The starting design is a 65-residue helical minibinder that has no well-defined position on its target, the GlcG protein.

Target sequence: MRVKPLFLAMITCCVLQTAAAEDSRPVVAHKAILTLDNAQRLLRAAQQTAQAKGWPCAVAIVDDGGWPILGARMDGAPVVAGVELAQGKARTSALFKRPSGDLENAVNGGRPAALSAGLVMMKGAQPIIVDGQVIGAIGVSADTPAHDDEIALAALATLSRQATQ

Starting design: MSFVEVFRKAMNQKSPLKQLAFAIKEMKENEGVEDEDEKFDDEDKKELLDQINYHLKNFGDDGDR

All structures and outcomes here are computed predictions, and none has been tested experimentally. Mutations are always in the binder, and each design is compared with the template, the best design up to that point.

What happens when Y54E and F59D are made together in helix 3?

Prediction: The pair is predicted to impair binding. Two aromatic side chains become acids, but neither design docks reliably, so contacts cannot explain the difference.

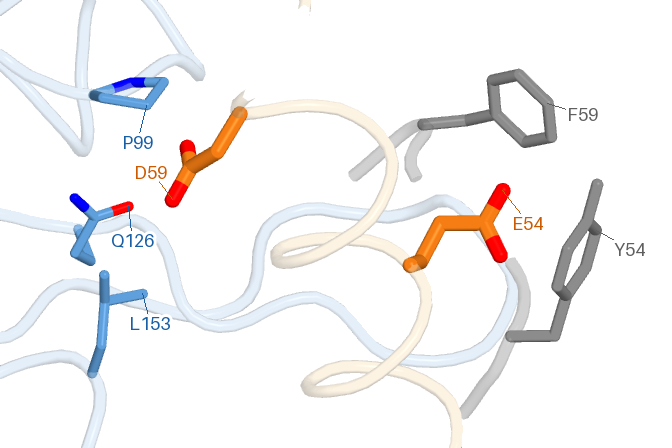
Y54E and F59D near target Pro99, Gln126 and Leu153, with the old binder laid onto the new pose (old side chains gray, new ones orange, target residues blue). Each close-up shows one of several predicted models, with close polar atoms joined by dashes; the discussion ignores those that don't recur across predictions.

How does F7G, in helix 1, fare?

Prediction: Predicted binding is weaker. There is still no dependable pose to interpret, though glycine removes a large hydrophobic group and generally destabilizes helices.

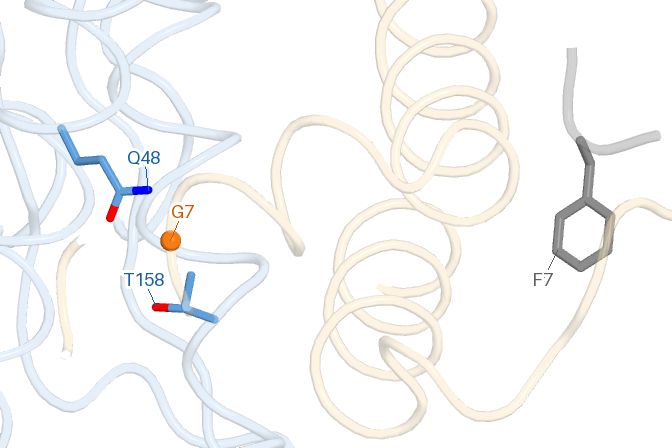
F7G with target Gln48 and Thr158, the old binder overlaid on the new pose.

What does R65I do at the binder's C-terminus?

Prediction: It is predicted to be beneficial and enters the template. The binder now takes a defined pose, with Ile65 against target Arg98, Leu103 and Ala106 and its backbone hydrogen-bonded to target Arg111. Isoleucine probably suits this nonpolar patch, whose flanking arginines could repel another arginine.

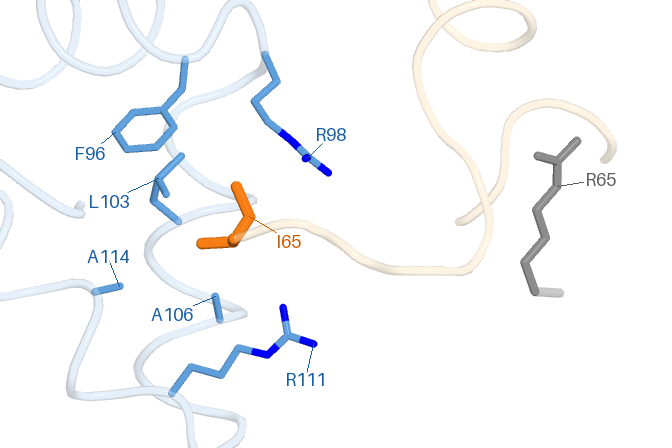
R65I among target Arg98, Leu103, Ala106 and Arg111, the old binder overlaid on the new pose.

What if V4R in helix 1 accompanies I65R?

Prediction: The combination is predicted to be strongly deleterious. Binder Val4 lies against target Ala154 and Ala157 in the template, while Ile65 holds the tail in place. With arginine at both positions the pose becomes uncertain, and the effect of V4R cannot be separated from that of the reversal.

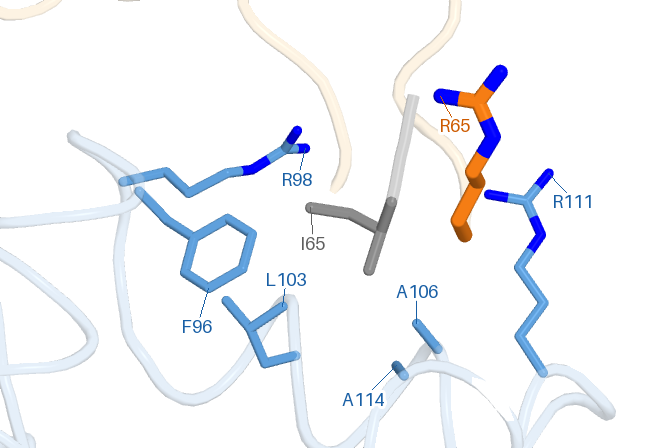
I65R among target Arg98, Leu103, Ala106 and Arg111, the variant overlaid on the earlier pose.

Does E43H, in helix 3, change anything?

Prediction: It is predicted to impair binding. Binder Glu43 only grazes target Ser160 and Thr164, yet the histidine design has no reliable placement. Such light contacts do not explain the result.

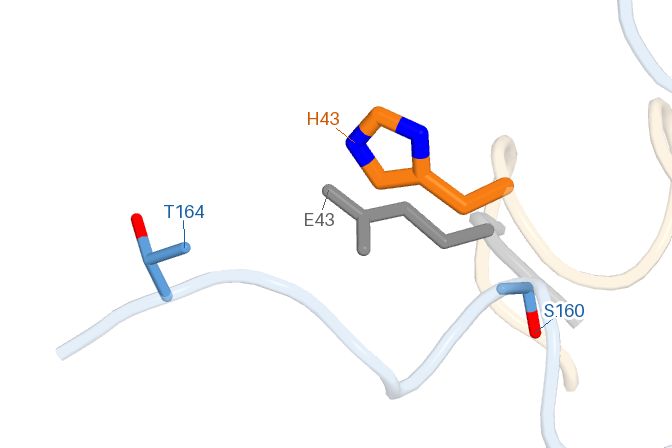
E43H beside target Ser160 and Thr164.

How does M11I, a hydrophobic exchange in helix 1, turn out?

Prediction: Predicted binding is much weaker. Binder Met11 rests on target Leu153, and with isoleucine the defined pose disappears. The shorter, branched side chain may lack the reach and flexibility needed here.

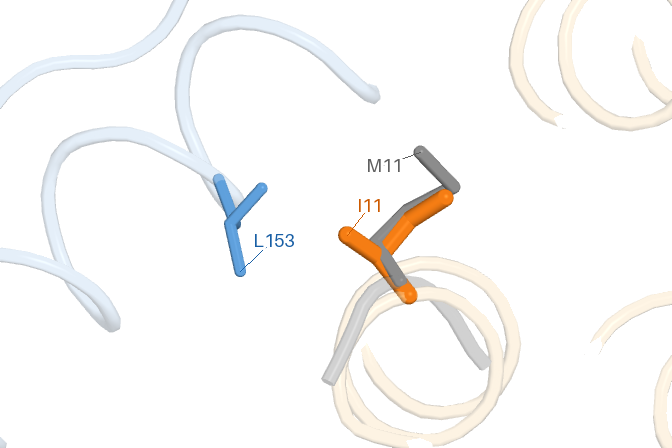
M11I beside target Leu153.

What follows from D62W in the binder's tail?

Prediction: The mutation is predicted to be deleterious. Binder Asp62 just brushes target Arg111, whereas tryptophan lies against target Ala106, Gly109 and Arg111, and binder Asp64 gains a salt bridge to target Arg98. These added contacts leave the poorer outcome unexplained.

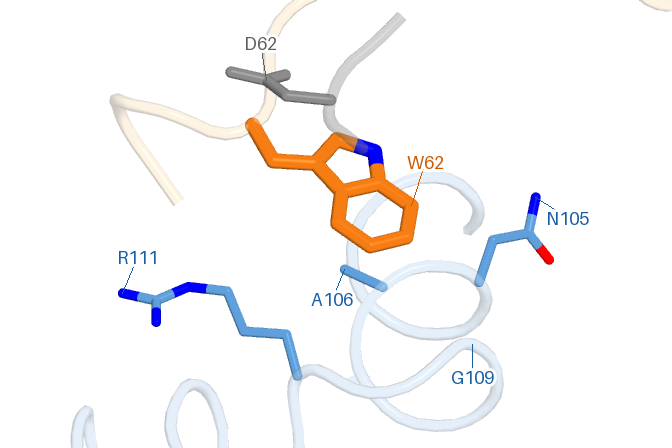
D62W near target Ala106, Gly109 and Arg111, the old binder overlaid on the new pose.

What is the effect of N12K in helix 1?

Prediction: It is predicted to impair binding severely. Binder Asn12 makes only marginal contact with target Leu153, but the lysine design cannot be placed with confidence. Added length or charge might be responsible, though the contacts do not show how.

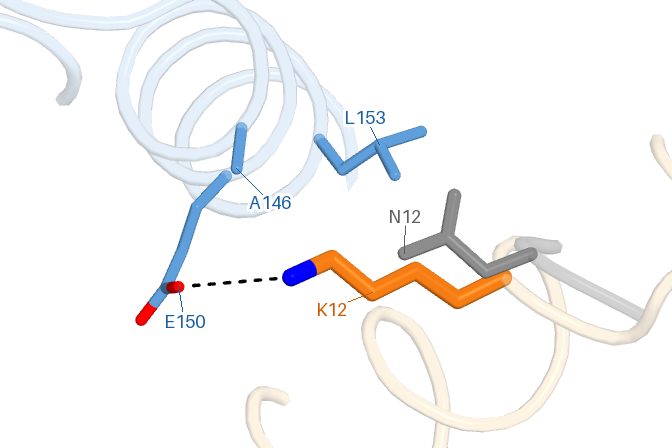
N12K near target Ala146, Glu150 and Leu153.

How do V4E in helix 1 and Q51T in helix 3 fare together?

Prediction: Predicted binding is far weaker. In the template, Val4 meets target Ala154 and Ala157, and Gln51 hydrogen-bonds to the backbone of target Ile129. The new design has no settled pose. A charge facing the alanines could be at fault, as could a threonine too short for the hydrogen bond.

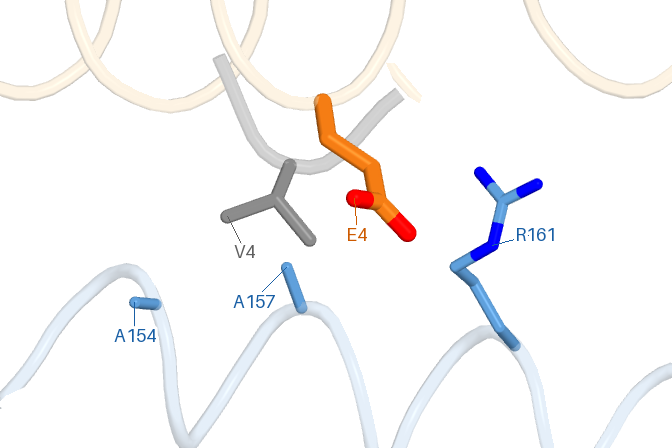
V4E near target Ala154, Ala157 and Arg161.

What does E47F do in helix 3?

Prediction: It is predicted to improve binding and is carried forward. Binder Glu47 contacts target Leu159 and Ser160, and phenylalanine keeps both while adding Leu156 on the same target helix. Binder Phe3 and Phe7 also gain contacts with target Ser160 and Leu153, respectively. An aromatic ring probably matches this leucine-rich surface better than a carboxylate.

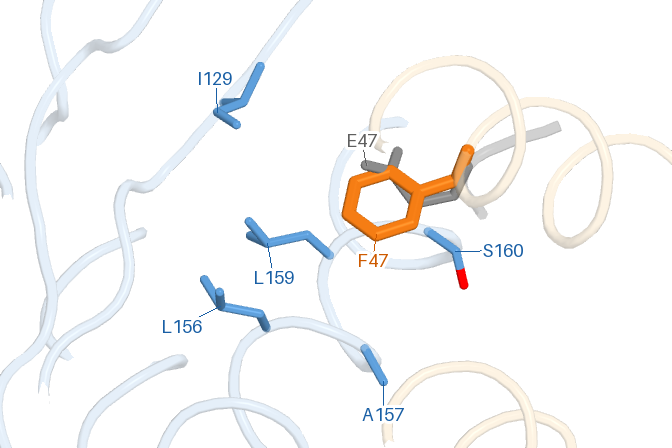
E47F among target Ile129, Leu156, Leu159 and Ser160.

What happens when Y54F removes a hydroxyl from helix 3?

Prediction: Predicted binding weakens. Binder Tyr54 nestles against target Ile129, Gly132 and Val134 and hydrogen-bonds to the backbone of target Lys97. Phenylalanine touches the same residues but cannot make that bond, which suggests the hydroxyl matters.

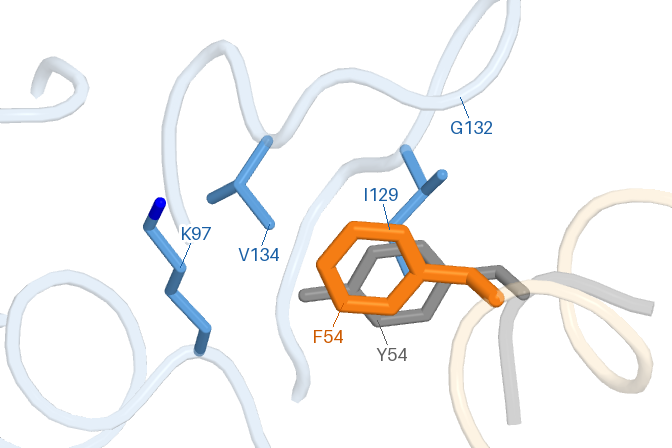
Y54F among target Lys97, Ile129, Gly132 and Val134.

How does F3L, early in helix 1, compare with the template?

Prediction: It is predicted to be highly deleterious. Binder Phe3 leans on target Ser160, and with leucine the docking becomes uncertain. Hydrophobicity alone seems insufficient, so the ring's size or flat shape may count.

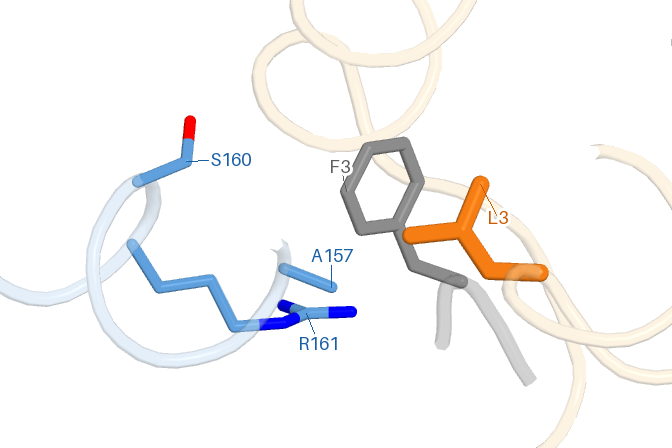
F3L near target Ala157, Ser160 and Arg161.

What comes of D64H in the tail?

Prediction: It is predicted to be neutral, and the template stays as it is. Binder Asp64 scarcely reaches target Arg98, while His64 forms a backbone hydrogen bond to it, apparently with no net benefit.

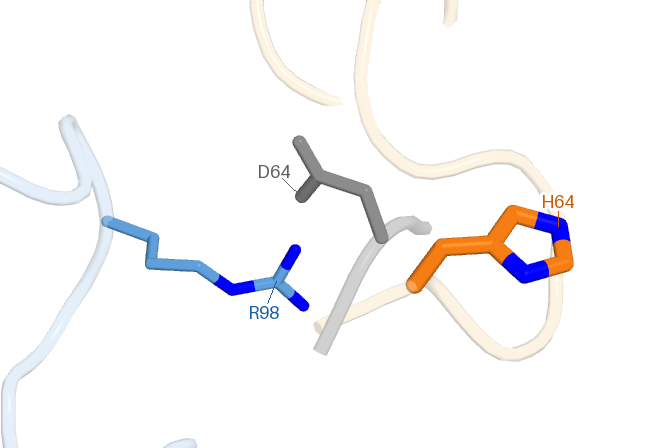
D64H beside target Arg98.

How does D44Q in helix 3 affect the design?

Prediction: Predicted binding is stronger, and the mutation joins the template. Binder Asp44 has a hydrogen bond to target Ser160 and a salt bridge to target Arg161, whereas glutamine simply lies along that arginine. Elsewhere, binder His55 meets target Pro99, and binder Asp50 is no longer close to target Asp131. Relief of that repulsion may help outweigh the lost polar bonds.

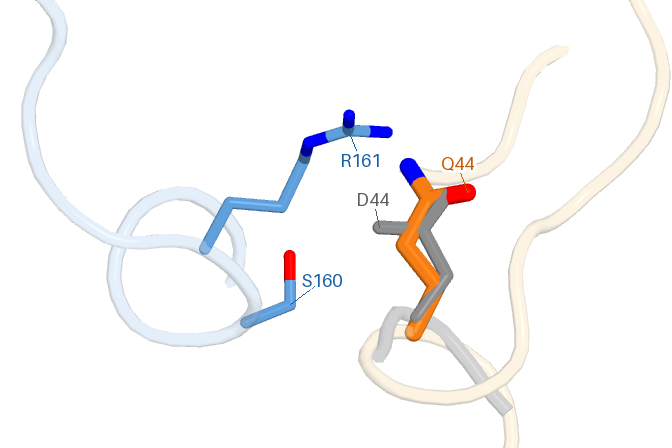
D44Q beside target Ser160 and Arg161.

What does R8K, which keeps the charge, do in helix 1?

Prediction: It is predicted to impair binding. Like binder Arg8, lysine contacts target Glu150 and Leu153 and forms a salt bridge with the glutamate. It also reaches target Ala154, but sits near the positive target Lys53. Binder Asp50 again approaches target Asp131, and these like-charge pairs may cost more than a new salt bridge from binder Lys46 to that aspartate returns.

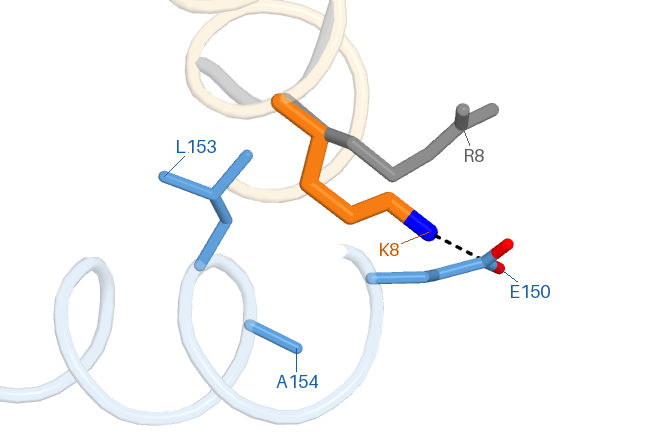
R8K near target Glu150, Leu153 and Ala154.

What happens with M11E in helix 1?

Prediction: Predicted binding is much weaker. Glutamate loses methionine's contact with target Leu153 and finds no consistent partner. The binder shifts, and despite new contacts along helix 3, its Phe59 and Gly63 let go of target Arg98. Together with M11I, this suggests a need for a long, flexible, nonpolar side chain.

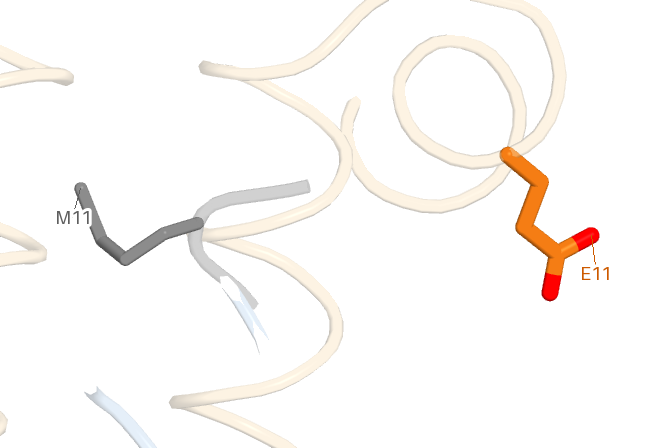
M11E with the old binder overlaid on the new pose and no target residue near enough to draw.

How does Y54L in helix 3 turn out?

Prediction: It is predicted to be strongly deleterious. Of tyrosine's target partners, leucine retains only Ile129, losing Gly132, Val134 and the bond to Lys97. Among other changes, binder Arg8 leaves target Leu153, and binder Phe59 and Gly63 leave target Arg98. Given the milder loss with Y54F, both ring and hydroxyl appear to contribute.

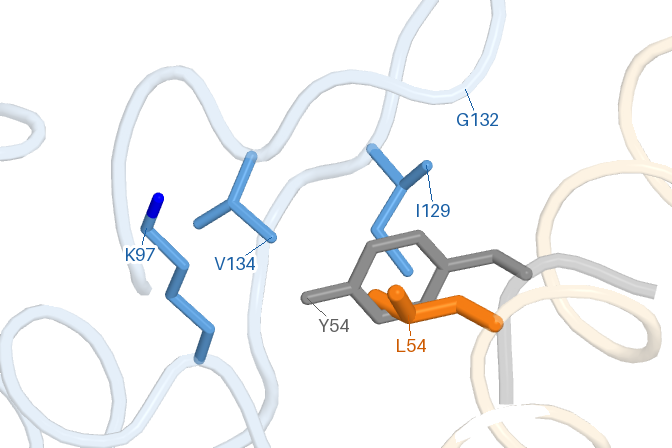
Y54L among target Lys97, Ile129, Gly132 and Val134.

What results from pairing R8V in helix 1 with D64S in the tail?

Prediction: The pair is predicted to improve binding, and both mutations are kept. Binder Val8 gives up arginine's salt bridge but still touches target Glu150 and Leu153, and adds Ala154. Binder Ser64 makes a backbone hydrogen bond to target Arg98, which Asp64 only skims, while binder Gly63 loses its own. Binder Phe59 also gains target Pro99. Neither mutation is tested alone, so the credit cannot be assigned.

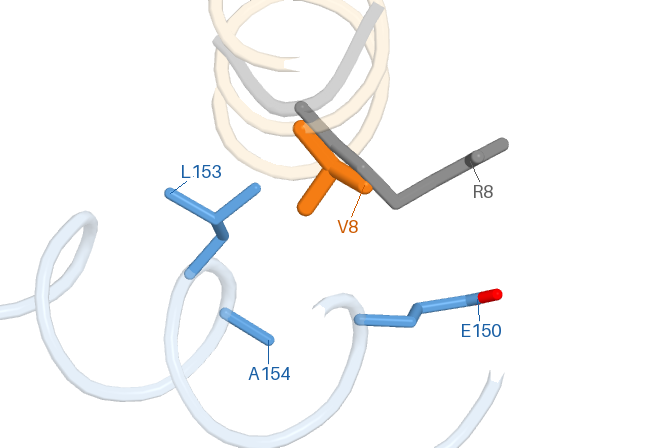
R8V near target Glu150, Leu153 and Ala154.

The best design overall carries R8V, D44Q, E47F, D64S and R65I. It has a confidently modelled interface and far stronger predicted binding than the start.

Final design: MSFVEVFVKAMNQKSPLKQLAFAIKEMKENEGVEDEDEKFDDEQKKFLLDQINYHLKNFGDDGSI

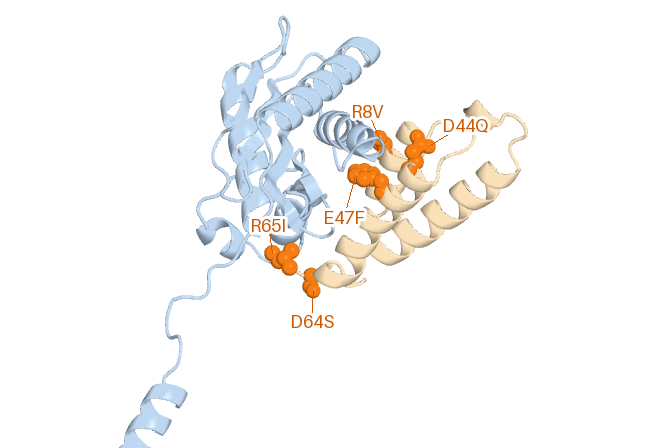
The final complex, with the target pale blue, the binder pale orange and side chains that differ from the start as orange spheres.

The predictions favor a largely nonpolar face against the target helix spanning Glu150 to Ser160. The binder supplies it with aromatic rings at Phe3, Phe7 and Phe47, compact side chains at Val4 and Val8, and a flexible Met11. At that helix's end, target Arg161 takes a salt bridge from binder Asp41 and, in the final design, a hydrogen bond from the neutral binder Gln44.

By the target's strands, the favored binder residues are Gln51, bonded to the backbone of target Ile129, and Tyr54, with both ring and hydroxyl engaged. Around target Arg98, the models favor hydrophobic side chains at binder Phe59 and Ile65, with binder Ser64 contributing through its backbone.

The predictions argue against charge at binder positions 11, 47 and 65, and possibly 4, and against leucine in place of the rings at 3 and 54. They also disfavor binder Ile11, Lys12, His43 and Trp62, and suggest keeping like charges away from target Lys53 and Asp131.